# Substitutions in a minibinder against a CCR4-Not N-terminal domain

The starting design was an 88-residue helical minibinder that rested mainly on its third helix, flanked by contacts from its second and fourth. Its target was a bilaterian CCR4-Not complex component Not N-terminal domain-containing protein.

Target sequence: MAASRKLQGEIDRCLKKVTEGVETFEDIWKKVHNATNSNQKEKYEADLKKEIKKLQRLRDQIKSWIASGEIKDKSTLLDNRKLIETVSDNNSLFITLAF

Starting design: SIEEAIRRLRALLNRSDNEFSRRARRALDALVRALEASPSGSEEAREIADDALESLGVILMNPPPGMGAREIDAVFRRLARLVRRRLQ

The two are predicted to dock like this:
Amino acid sequence: MAASRKLQGEIDRCLKKVTEGVETFEDIWKKVHNATNSNQKEKYEADLKKEIKKLQRLRDQIKSWIASGEIKDKSTLLDNRKLIETVSDNNSLFITLAF
Amino acid sequence: SIEEAIRRLRALLNRSDNEFSRRARRALDALVRALEASPSGSEEAREIADDALESLGVILMNPPPGMGAREIDAVFRRLARLVRRRLQ
């Protein structure tokens, strides 16, 4: 059966946070790359580390839902897990999301 | 092994003495200290090691030209996999 409306709402909010988090990660990554002094670079690196931790928590939540059996159509969850993992596997980005 | 990956990464970083390599060596040293403390298996020790690994990773993602970015990336990728397996 389909997930409850409450559970589906939680999933939808989580997946929106994944999309936003990946965009935020990429924006901060550009700032690290373009930083002109070490204080600015260090600030953006700290911001990037915080965003990585948020994405890791979202990934773990998605893994839990995939395993639970309550969700019949897991395709969107799998796509979003792959999105996070693909960001981590990118040559220029994957070091920071390497597990 | 983790020790082998650490030695290789340190050797790559020691090729130059610049702000990048000094910051990366400090972060690598912090990771090594955290790993030496983590055999107790405590959740705190695991979190410290994971945090050190992430800090090292964000430094290494943007090396200056001429530092051998592809090799640094490959060695760090191997190190990260081994560390994460050990922390589980």
């Amino acid at each position: 059966m389909a997930a409850s409306r409450k559970l589906q709402g939680e999933i939808d909010r989580c997946l929106k946070k994944v999309t936003e988090g990946v965009e935020t990660f990429e924006d901060i990554w550009k700032k690290v790359h373009n930083a002109t002094n070490s204080n600015q670079k260090e600030k953006y690196e700290a911001d990037l580390k915080k965003e990585i931790k948020k994405l890791q928590r979202l990934r773990d939540q998605i893994k839990s839902w995939i395993a639970s059996g309550e969700i019949k159509d897991k395709s969107t969850l799998l796509d979003n897990r792959k999105l996070i993992e693909t960001v981590s596997d990118n040559n220029s980005l994957f070091i920071t999301l390497a597990f | 092994s983790i020790e082998e990956a650490i030695r290789r990464l340190r050797a790559l970083l020691n090729r130059s003495d610049n702000e990048f390599s000094r910051r990366a060596r400090r972060a690598l040293d912090a990771l090594v200290r955290a790993l030496e403390a983590s055999p107790s298996g405590s959740e705190e020790a695991r979190e410290i090691a994971d945090d050190a690994l992430e800090s090292l990773g964000v430094i290494l993602m943007n090396p200056p030209p001429g530092m051998g970015a592809r090799e640094i990336d490959a060695v760090f990728r191997r190190l990260a996999r081994l560390v994460r397996r050990r922390l589980q």

On binder helix 3, V58 and M61 lay against target W29, E45 and L48, while D51 and E54 formed salt bridges in the basic patch of target K49 and K53. From helix 2, R23 paired with target E42 and E45.

All structures and outcomes were computed, not measured. Each candidate was built from and compared with the baseline, the best design up to that point. Residues belong to the binder unless assigned to the target.

## 1. L60A

L60, on helix 3, had no persistent target contact. The predicted effect of L60A on binding was essentially null, and the baseline was retained. Alanine made no lasting contact either, suggesting that this side chain contributed little to the interface.

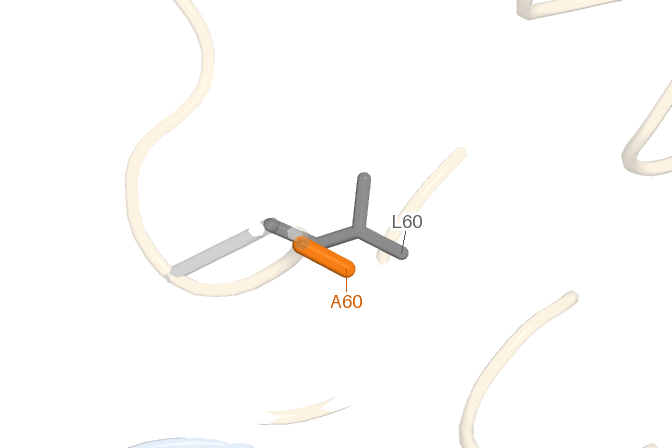
L60A is shown with the old side chain gray and the new one orange; target residues, blue elsewhere, are too distant to appear. These views use one predicted model apiece and draw its polar contacts as dashes; only those that persist from model to model count as bonds in the text.

## 2. V58W+F76W

V58 lay against target E45 and L48, while F76 on helix 4 grazed target I95. The modelled interaction of V58W+F76W lost strength against the baseline. No reliable pose emerged. Tryptophan may have been too bulky for the valine's site, although neither substitution was tested alone.

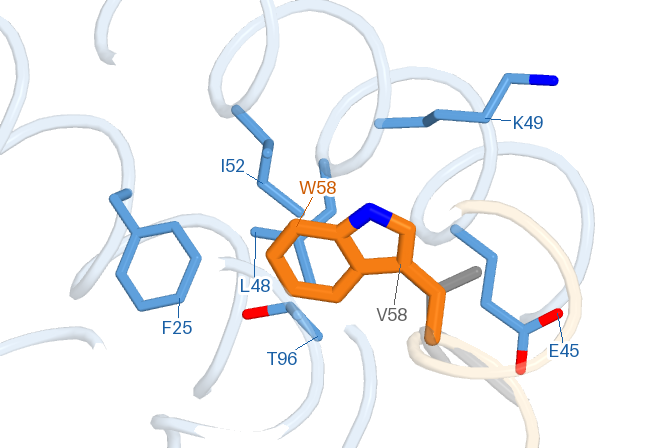
V58W is overlaid on the baseline pose near target E45, L48, K49 and I52.

## 3. V58T+R84Y

This candidate placed a hydroxyl at V58, beside target E45 and L48, and an aromatic ring at helix 4 residue R84, which brushed target Q56. V58T+R84Y was predicted to lose affinity. Its placement was uncertain. Threonine is close to valine in size, so any harm at position 58 more likely came from polarity.

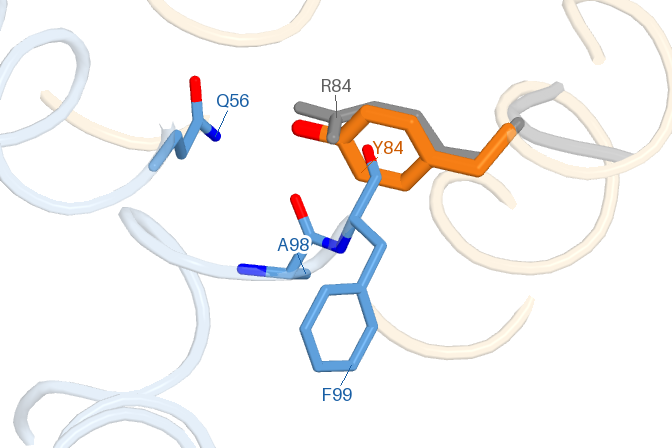
R84Y is overlaid on the baseline pose near target Q56, A98 and F99.

## 4. G57E

G57, on helix 3, held no stable contact with the target. The computed effect of G57E on binding was unfavorable. Without a dependable pose, contacts could not explain the loss.

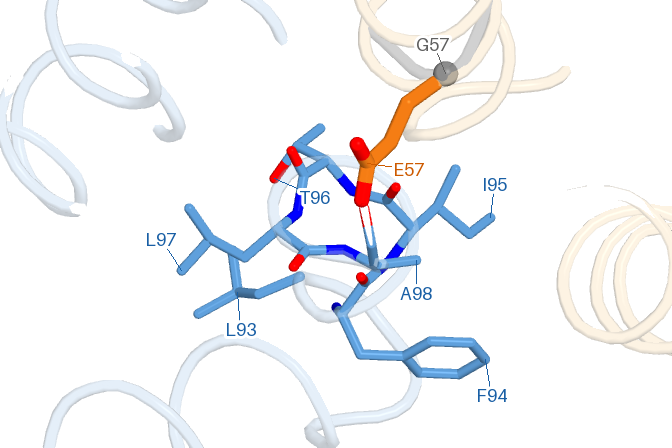
G57E is superimposed on the baseline pose beside target L93 through A98.

## 5. M61W+D73V

M61 rested on target W29 and L48, and D73 on helix 4 only skimmed target N91. The predicted interaction of M61W+D73V was weaker than the baseline's. The binding mode was unresolved; a rigid indole may have fitted less readily than flexible methionine.

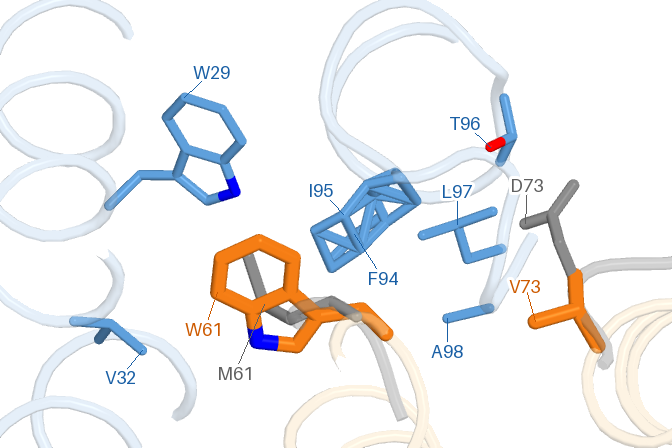
M61W+D73V is shown with target W29, V32 and F94 through A98.

## 6. V58N+A80Y

V58 contacted target E45 and L48, whereas A80 on helix 4 had no consistent partner. V58N+A80Y was expected to lose affinity, leaving the starting design as the baseline. The candidate could not be placed reliably. Polar asparagine plausibly suited the target leucine poorly, though the added tyrosine could also have interfered.

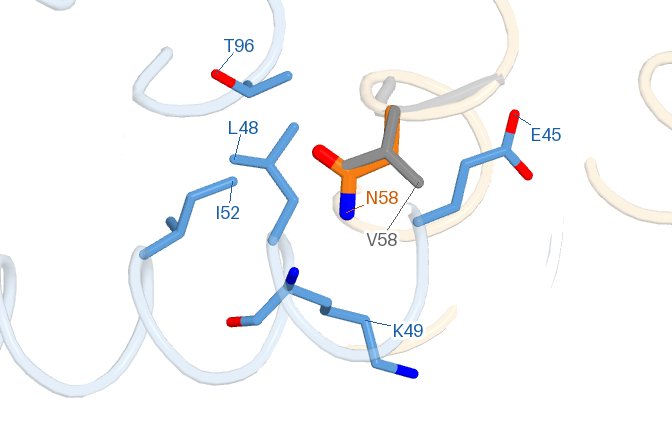
V58N is overlaid on the baseline pose near target E45, L48, K49 and I52.

## 7. D50N+R84Q

D50 on helix 3 lightly touched target K53, as R84 did target Q56. The predicted effect of D50N+R84Q on binding was favorable, and both substitutions entered the baseline. N50 hydrogen-bonded to target Q56, and Q84 settled against target T96. Neutral amides appeared to suit these uncharged polar partners, but their separate contributions were unknown.

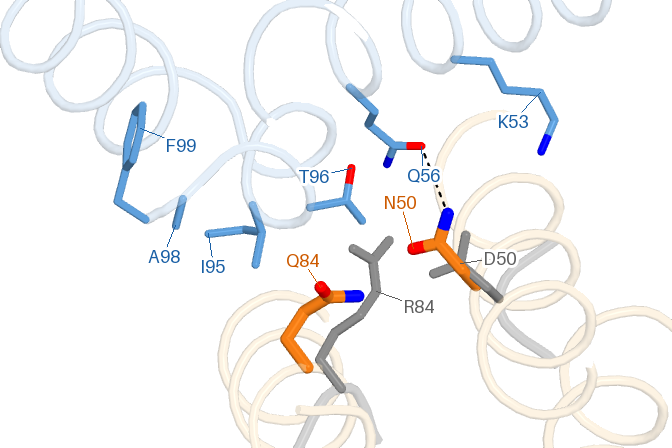
D50N+R84Q is shown with target K53, Q56, I95 and T96.

## 8. D51L+F76I

D51 formed salt bridges with target K49 and K53, and F76 now lay against target S92. The modelled interaction of D51L+F76I was far weaker than the baseline's. No clear pose was obtained. Leucine cannot complement the lysines' charge, a likely cost to which loss of the aromatic ring may have added.

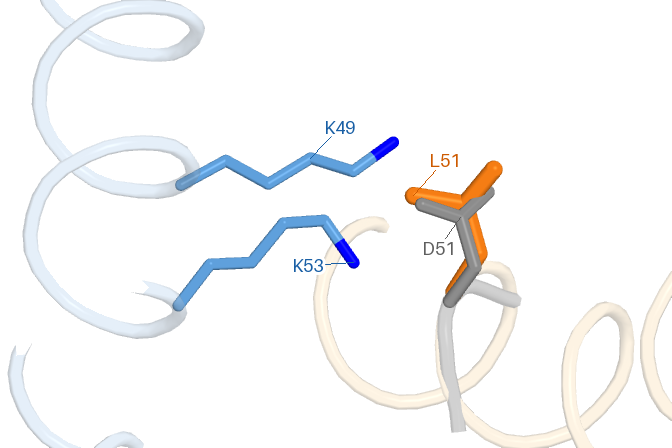
D51L is superimposed on the baseline pose beside target K49 and K53.

## 9. M61R+F76I

M61 sat among target W29, L48 and L93, while F76 met target S92. M61R+F76I was predicted to lose much affinity. Its orientation was uncertain. A charge in the methionine's hydrophobic site was probably costly, although F76I, shared with the previous candidate, could have contributed to both losses.

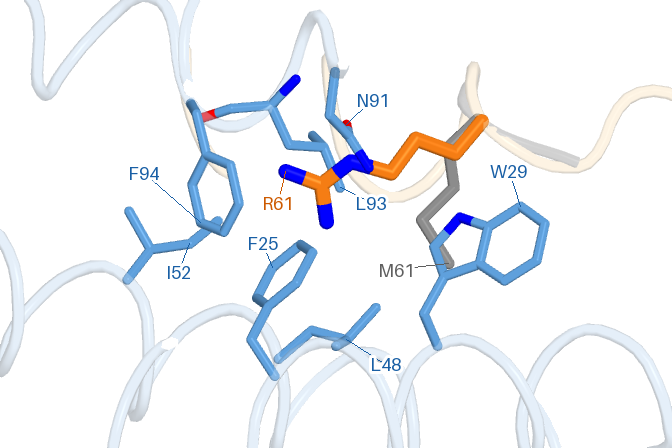
M61R is overlaid on the baseline pose among target F25, W29, L48, L93 and F94.

## 10. R23Y+G57E

R23 bridged to target E42 and E45, and G57 grazed target L93. The computed effect of R23Y+G57E on binding was strongly unfavorable. No trustworthy complex resulted. Removing the arginine's charge may have compounded the penalty seen earlier with G57E alone.

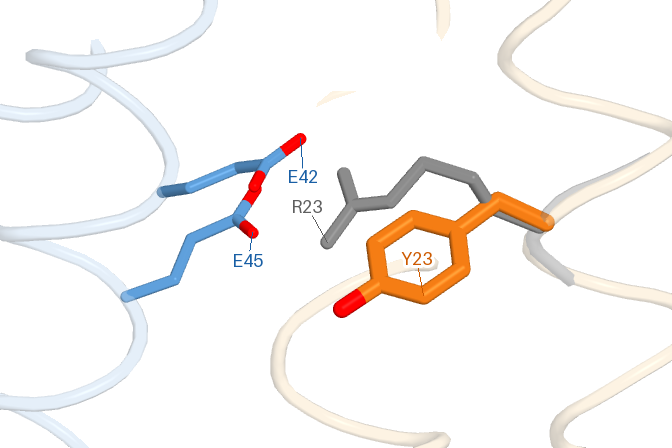
R23Y is overlaid on the baseline pose beside target E42 and E45.

## 11. R77A

R77, on helix 4, hydrogen-bonded to the backbone of target D89 and leaned on target S92. The modelled interaction gained strength with R77A, which was carried forward.

A77 only brushed target T96, but the pose shifted. L53 gained contact with target L97, M61 with target F94, and F76 with target L93. Meanwhile, M61 left target L48 and D73 lost its hydrogen bond to target S92. Removing the long arginine apparently allowed closer packing against the target's hydrophobic C-terminal segment.

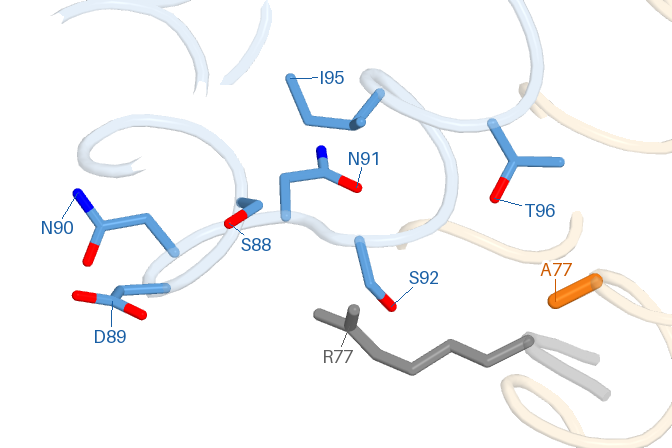
R77A is shown with target D89, S92, I95 and T96.

## 12. V58I+N62Q

V58 rested on target E45 and L48, and loop residue N62 on target V32. V58I+N62Q was expected to lose substantial affinity.

I58 additionally reached target K49 and I52, and Q62 added a hydrogen bond to target K41. The contacts lost with R77A returned, but E54 no longer packed against target K49 and K53, nor L53 against target L97. The larger side chains may have gained their contacts at their neighbors' expense.

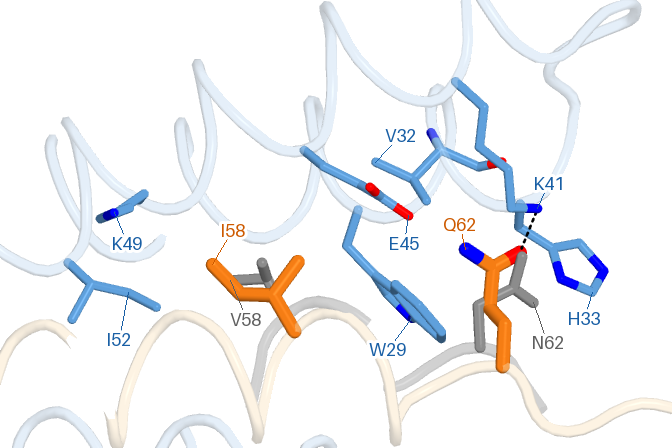
V58I+N62Q is shown with target V32, K41, E45, K49 and I52.

## 13. L60F+Q84F

L60 skimmed target L93, and Q84 hydrogen-bonded to the backbone of target T96. The predicted effect of L60F+Q84F on binding was strongly unfavorable.

In a shifted pose, F60 grazed target N90 and F84 lay on target F99. M61 exchanged target F25 and F94 for target L48 and N90, and L53 left target L97. The rearranged packing and the lost backbone bond probably outweighed the new aromatic contact.

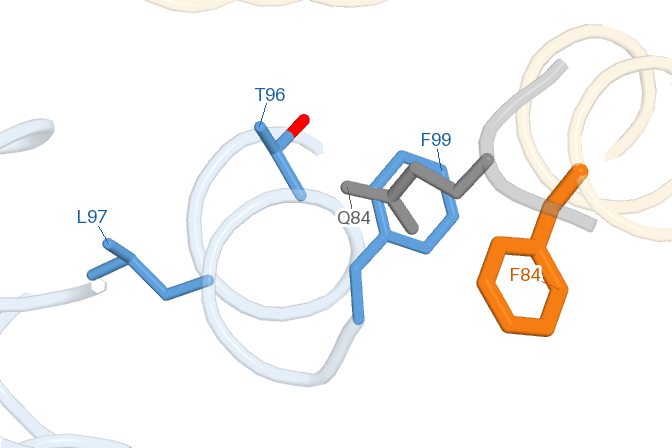
Q84F is shown with target T96, L97 and F99.

## 14. N50D+S55A

On helix 3, N50 hydrogen-bonded to target Q56 and S55 to target K49. The computed interaction of N50D+S55A lost strength against the baseline. Both bonds gave way to marginal contacts, suggesting that at least one had been useful.

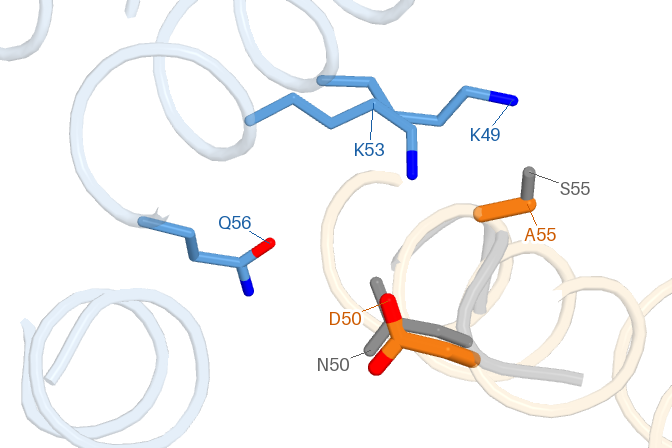
N50D+S55A is shown with target K49, K53 and Q56.

## 15. E54I+G57E

E54 lay against target K49, I52 and K53, with a salt bridge to the last and a hydrogen bond to target Q56. G57 brushed target L93 and L97. E54I+G57E was predicted to gain substantial affinity and became the baseline.

I54 gave up the polar bonds but kept the packing and extended it to target T96. E57 rested on target F94 and T96, hydrogen-bonding to the backbone of target I95 and T96 and to the threonine's side chain. E47 gained a salt bridge to target K53 and D51 packed against both lysines, while L53 and M61 lost some contacts.

Because G57E had been unfavorable earlier, its value seemed to depend on context. E54I may have relieved repulsion between glutamates one helical turn apart, or the pose adopted after R77A may have made room.

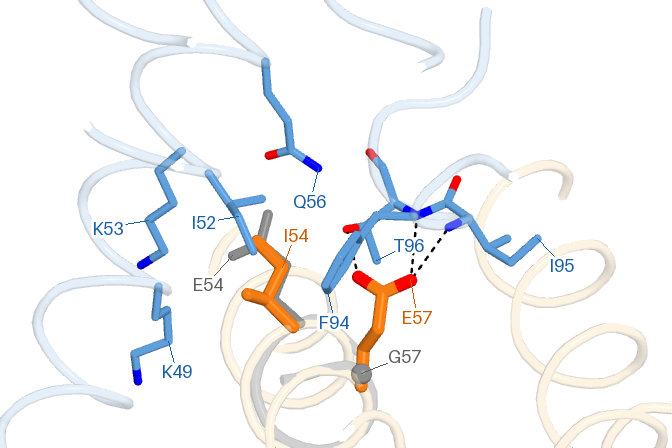
E54I+G57E is shown with target K49, I52, K53, F94, I95 and T96.

## 16. E57A+V58I

E57 engaged target F94 through T96, and V58 contacted target E45 and L48. The modelled effect of E57A+V58I on binding was unfavorable.

A57 met target L97 but lacked the glutamate's hydrogen bonds, and I58 again reached target K49 and I52. The pose shifted, costing E19 its bond to target S38 and R23 its packing on target E42. Either the missing bonds or the extra bulk could have been responsible.

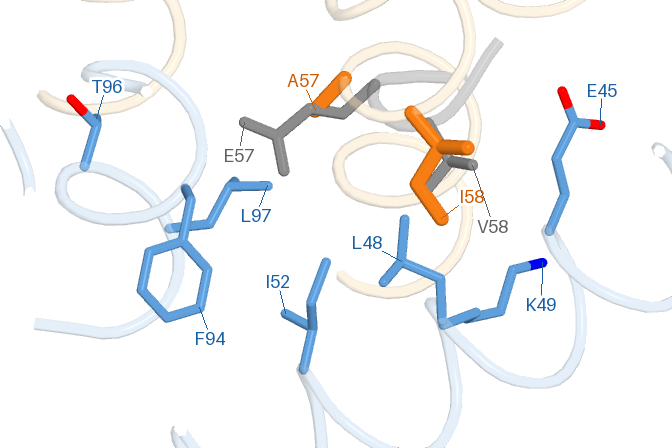
E57A+V58I is shown with target L48, K49, I52, F94, T96 and L97.

## 17. R23M+R81Q

R23 paired with target E42 and E45, while R81 on helix 4 lay against target I95. The predicted interaction of R23M+R81Q was weaker than the baseline's. M23 still touched target E42 but formed no salt bridges, Q81 moved to target F99, and D51 lost its packing on target K53. As with R23Y, lost charge pairing was a plausible cause, though not an isolated one.

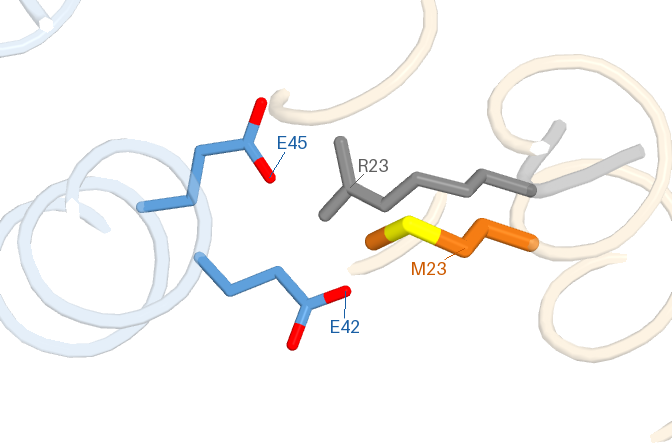
R23M is shown with target E42 and E45.

## Final design and target preferences

Candidate 15 was the best overall. It carried D50N+E54I+G57E+R77A+R84Q, had a confidently modelled interface, and was predicted to bind far better than the start.

Final design: SIEEAIRRLRALLNRSDNEFSRRARRALDALVRALEASPSGSEEAREIANDALISLEVILMNPPPGMGAREIDAVFARLARLVQRRLQ

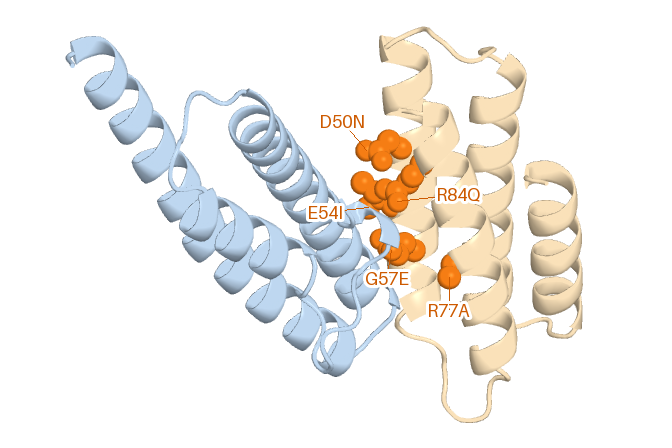
The final complex is shown with the target pale blue, the binder pale orange and the substituted side chains as orange spheres.

The predictions favored a hydrophobic center on helix 3: isoleucine at 54 against target I52, compact valine at 58 against target L48, and flexible methionine at 61 against target W29 and F94. Around it they favored complementary charges, with R23 facing target E42 and E45, and D51 facing target K49 and K53. N50 and S55 supplied hydrogen bonds nearby.

Along target F94 through T96, the preferred arrangement combined backbone hydrogen bonds from E57 and Q84 with a small residue at 77. Only R77A improved predicted binding as a single substitution, and E57 was favored only alongside I54 in the later baseline.

Although mostly based on paired substitutions, the predictions argued against larger or polar residues at 58, bulky aromatic or charged residues at 61, aromatics at 84, replacing F76, and removing the charge at 23 or 51.